# Shaping a nanobody against CbiX

An aspartate on a helix, surrounded by largely nonpolar residues, marks this site on the cobalamin biosynthesis protein CbiX from Pseudomonadota. The helix runs into a short loop and then a strand. All structures and binding effects described here were computed, not measured.

Target sequence: MKGILLFGHGARNPAWALPFERIRQAILATDAAALVEPGFLELMRPTFAEGIDTLVGQGATEIVVVPIFVAGGGHVNKDLPPLADQAMTRHAGLIIRLAPPVGEAAPVLAAMADYALNVVPFE

Starting nanobody: QLQLVESGGGLVQAGGSLRLSCTASGSTGRNGWFRQGPGKEREFVASISEDGSSTYYADSVKGRFTISRDNAKNTLYLQMNSLKSEDTAVYYCAANKWDPDKRLRQHWGKGTRVTVSS

Residues are numbered sequentially along each chain, without an antibody scheme. Every swap was made in the binder, on the best version so far, called the working design.

## Arginine 30 to glycine

Tighter binding was computed for arginine 30 to glycine. In the first binding loop, CDR1, the arginine had hydrogen-bonded to target Asp85, Gln86 and Thr89, whereas glycine kept no lasting contact. Elsewhere, binder Ser47 gained a hydrogen bond to target Thr89, and binder Phe34 and Gln106 engaged target His91. Removing the long side chain may have let the nanobody settle better, and the swap was kept.

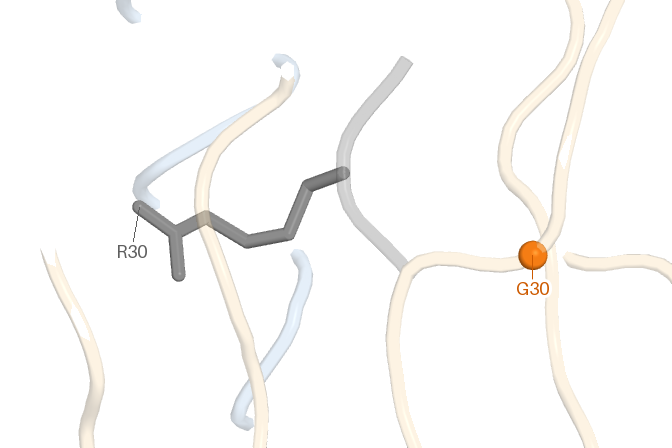
Arginine 30 to glycine, with the old side chain gray and the new one orange; target residues, blue in other close-ups, are too distant to appear. Only one of the repeated predictions is pictured each time, with dashes for its possible hydrogen bonds; some don't hold up in repeat predictions, and the text doesn't count them.

## Asparagine 96 to proline

The predicted effect of asparagine 96 to proline was strongly negative. Near the start of CDR3, the asparagine had hydrogen-bonded to both the backbone and side chain of target Asp85. Proline cannot donate such bonds and restricts the backbone, which may explain why the variant could not be placed reliably. Asn96 stayed.

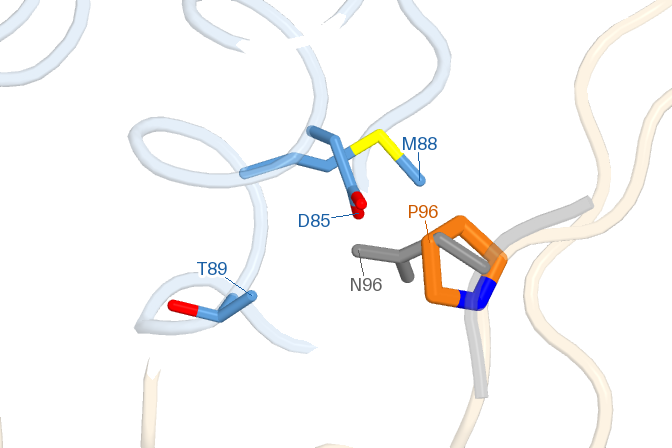
Asparagine 96 to proline, overlaid on the earlier pose beside target Asp85, Met88 and Thr89.

## Lysine 102 to tryptophan, arginine 103 to aspartate, glutamine 106 to tryptophan

What these CDR3 swaps produced was much weaker predicted binding. Binder Lys102 had brushed the target strand, Arg103 had formed a salt bridge with target Glu62, and Gln106 had bonded to the backbone of target His91 and Gly93. No dependable arrangement emerged afterwards. Tryptophan may have crowded the target loop, but no single swap could be blamed, and all were dropped.

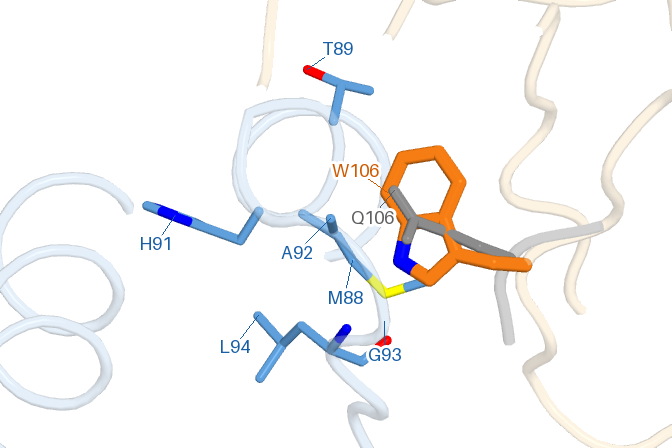
Glutamine 106 to tryptophan, overlaid on the earlier pose near target Met88, His91, Ala92 and Gly93.

## Asparagine 31 to methionine

Modelling placed asparagine 31 to methionine far above the working design. This CDR1 position gave up a hydrogen bond to target Asp85 and only grazed target Thr89, while the backbone of binder Gly30 gained a bond to Asp85. The benefit may therefore have come from a better-seated loop. Met31 was carried forward.

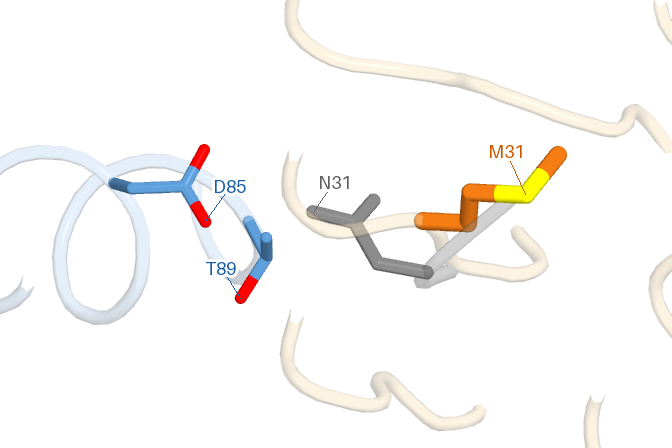
Asparagine 31 to methionine, with target Asp85 and Thr89.

## Lysine 102 to tryptophan, leucine 104 to aspartate, glutamine 106 to phenylalanine

Versus the working design, this variant was predicted to be much the weaker binder. Binder Leu104 had rested against target Ala84, Asp85 and Met88, an unwelcoming place for a negative charge, and phenylalanine lacks the amide with which Gln106 had bonded to the target backbone. The nanobody shifted, leaving its Asp104 near the like-charged target Glu21, its Phe106 against target Leu18 and Glu21, and its Trp102 without a stable partner. The set was discarded.

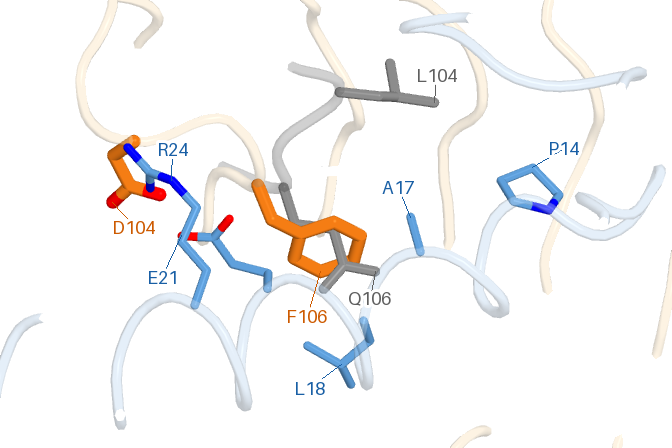
Glutamine 106 to phenylalanine and leucine 104 to aspartate in the new pose, near target Leu18 and Glu21.

## Asparagine 96 to leucine

Weaker binding was computed for asparagine 96 to leucine. Leucine nestled against target Asp85, Met88 and Thr89 but lost both hydrogen bonds to Asp85. Because the two side chains are similar in size, the comparison suggested that polar bonding mattered more here than added packing. Asn96 was retained.

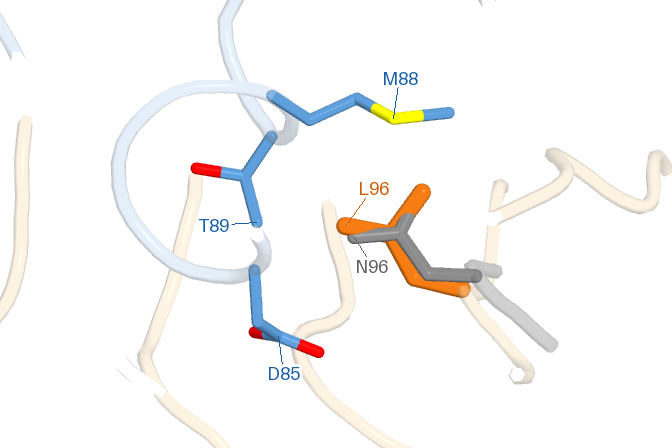
Asparagine 96 to leucine, with target Asp85, Met88 and Thr89.

## Glycine 29 to arginine, arginine 103 to threonine, arginine 105 to asparagine

The modelled effect of these swaps on binding was positive. Binder Thr103 lost the salt bridge to target Glu62 but also removed a positive charge from beside target Arg97. Positions 29 and 105 remained in light contact, and binder Glu50 no longer held its charge close to target Asp85. Reduced repulsion was a plausible cause, though no swap was isolated. All three entered the working design.

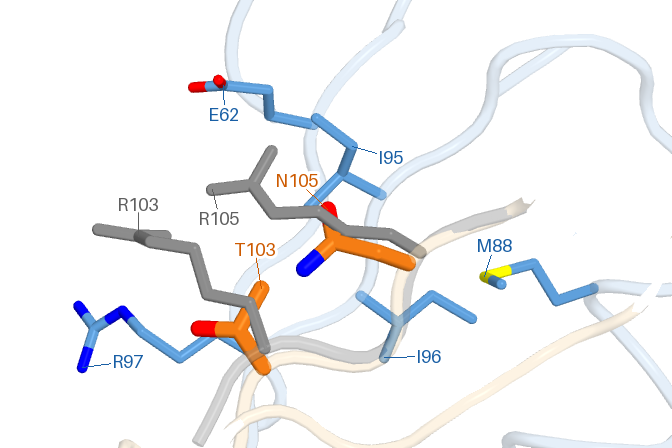
Arginine 103 to threonine and arginine 105 to asparagine, with target Glu62, Met88, Ile95 and Arg97.

## Arginine 29 to histidine, serine 47 to lysine, tryptophan 98 to valine

This combination produced far weaker predicted binding. Binder Arg29 had only skimmed the target, but Ser47, at the edge of CDR2, had hydrogen-bonded to target Thr89, and Trp98 in CDR3 had covered target Pro81, Ala84 and Leu98. Lysine may have been too long for its spot, or valine too small for that nonpolar patch. The variant found no convincing placement and was set aside.

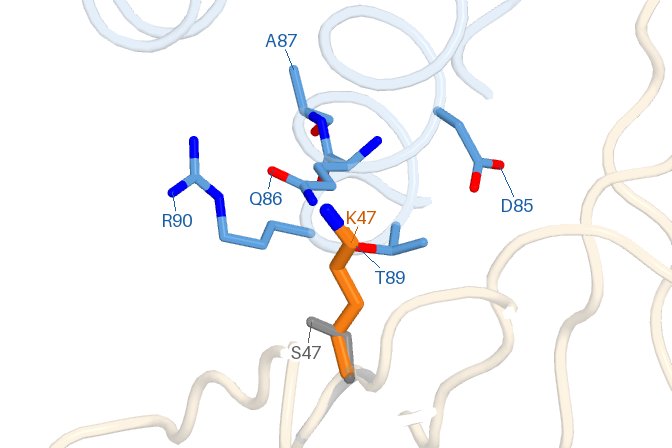
Serine 47 to lysine, overlaid on the earlier pose near target Gln86, Thr89 and Arg90.

## Threonine 103 to tyrosine

The calculation put threonine 103 to tyrosine far below the working design. Threonine had lightly touched the target strand from Ile95 to Arg97, whereas tyrosine lay against Arg97. That pairing is often favorable, so the contacts did not explain the loss. Thr103 stayed.

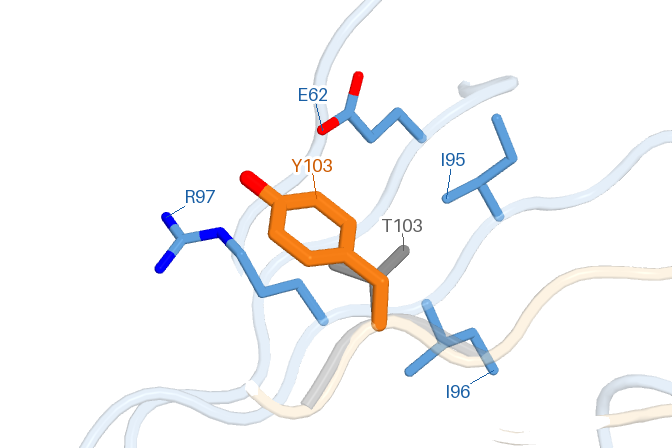
Threonine 103 to tyrosine, with target Glu62, Ile95, Ile96 and Arg97.

## Asparagine 105 to glycine

Against the working design, asparagine 105 to glycine was expected to give the weaker binder. A faint contact with target Ile95 vanished, while one with target Met88 remained. Glycine may also have made CDR3 more flexible, and the swap was not kept.

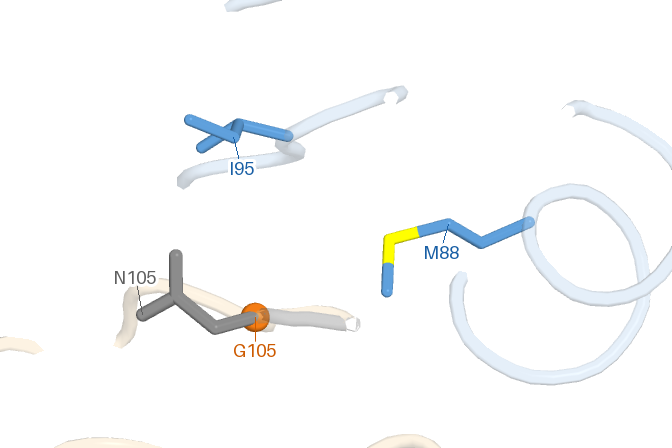
Asparagine 105 to glycine, with target Met88 and Ile95.

## Arginine 29 to tyrosine

Essentially unaltered binding was computed for arginine 29 to tyrosine. Both residues merely brushed target Asp85, consistent with a tolerant position at the rim of the interface. Arg29 remained.

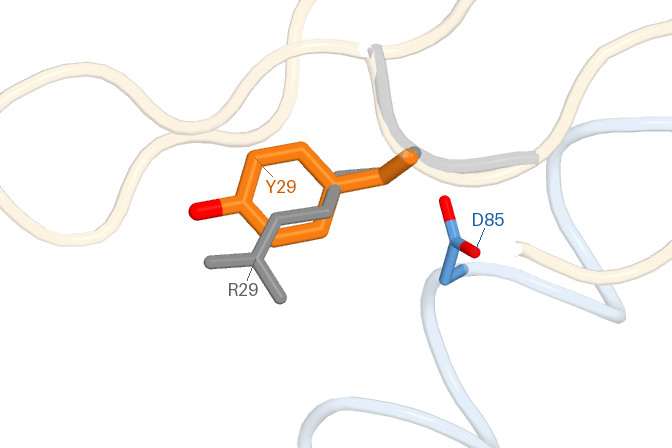
Arginine 29 to tyrosine, with target Asp85.

## Arginine 29 to serine, asparagine 96 to proline, lysine 102 to aspartate

The predicted effect of this trio was sharply negative. Binder Asn96 had gripped target Asp85, and Lys102 had paired backbone to backbone with target Leu98, but the new complex was too uncertain to read. Proline alone had already caused a large drop and may have sufficed here. None of the swaps was kept.

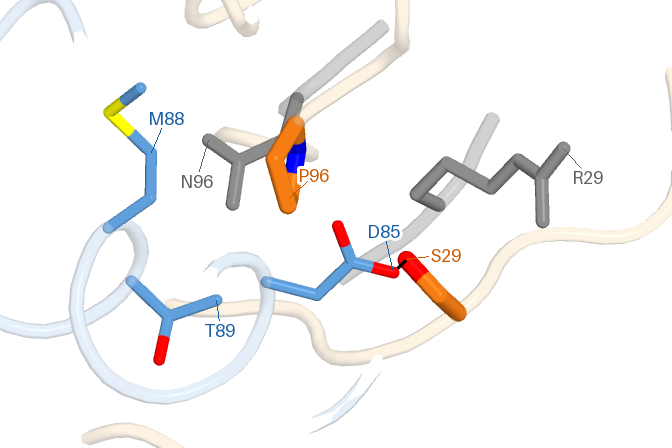
Asparagine 96 to proline and arginine 29 to serine, with target Asp85, Met88 and Thr89.

## Glutamate 50 to leucine

What glutamate 50 to leucine produced in the model was about the same binding. This CDR2 residue had scarcely reached target Asp85, and leucine made no persistent contact, so there was probably little to gain or lose. Glu50 stayed.

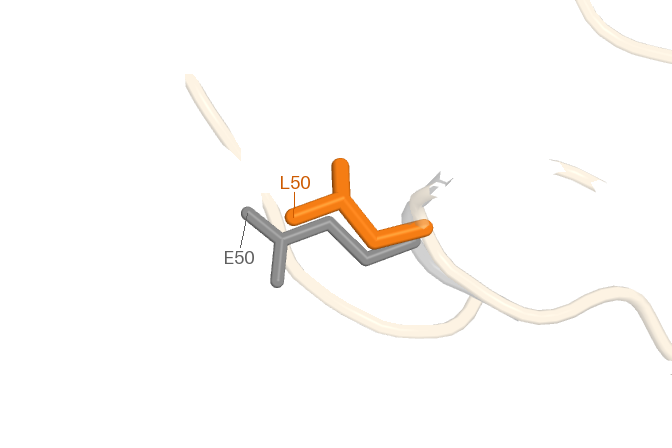
Glutamate 50 to leucine, with no target residue near enough to show.

## Asparagine 96 to leucine, lysine 102 to tryptophan, glutamine 106 to arginine

Prediction ranked these swaps far below the working design. They removed the binder amides that had bonded to target Asp85 and to the backbone of target Met88, His91 and Gly93, and no trustworthy pose remained. Disturbing two anchors together was a likely cause, although Trp102 could have contributed. The working design was unchanged.

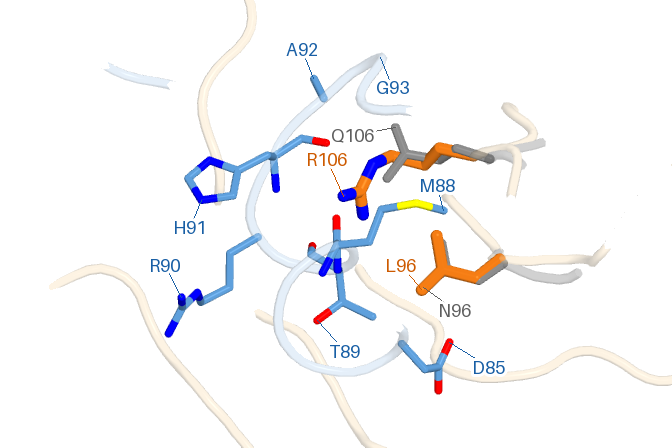
Glutamine 106 to arginine and asparagine 96 to leucine, overlaid on the earlier pose near target Asp85, Met88, His91 and Gly93.

## Glycine 30 to serine, asparagine 105 to lysine

Versus the working design, this pair gave the stronger predicted binder. Binder Ser30 kept the backbone bond to target Asp85 and added another through its hydroxyl, while the longer Lys105 lay against target Ile95. Either or both could have helped, and both were kept.

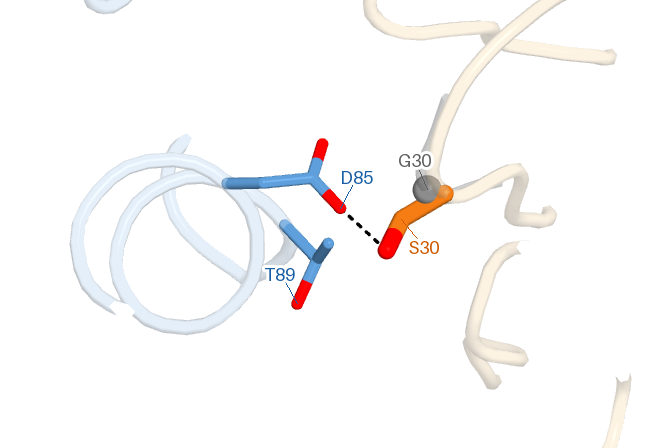
Glycine 30 to serine, with target Asp85 and Thr89.

## The resulting nanobody

The best design combined Arg29, Ser30, Met31, Thr103 and Lys105, and was predicted to bind far better than the start.

Final sequence: QLQLVESGGGLVQAGGSLRLSCTASGSTRSMGWFRQGPGKEREFVASISEDGSSTYYADSVKGRFTISRDNAKNTLYLQMNSLKSEDTAVYYCAANKWDPDKTLKQHWGKGTRVTVSS

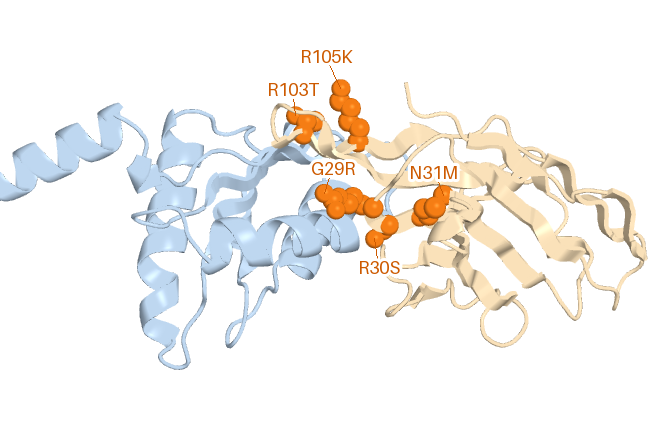
The final complex, with the target pale blue, the binder pale orange and side chains that differ from the start as orange spheres.

## What CbiX wants from a binder

The predictions favored compact hydrogen-bond donors facing target Asp85, supplied by binder Asn96 and Ser30, with methionine next door at 31. They also favored designs retaining Gln106 against the target loop's backbone, a small polar Ser47 by target Thr89, and nonpolar Trp98 and Leu104 on the helix, although these four were changed only in combinations. Binder Phe34, Phe44, Tyr56 and Trp108 added aromatic packing around the loop, and the backbones of binder residues 102 and 104 paired with the target strand.

Binder positions 29 and 50 tolerated the single swaps tried. The predictions argued against proline or leucine at 96, arginine at 30, tyrosine at 103, glycine at 105, and replacing several anchoring residues at once.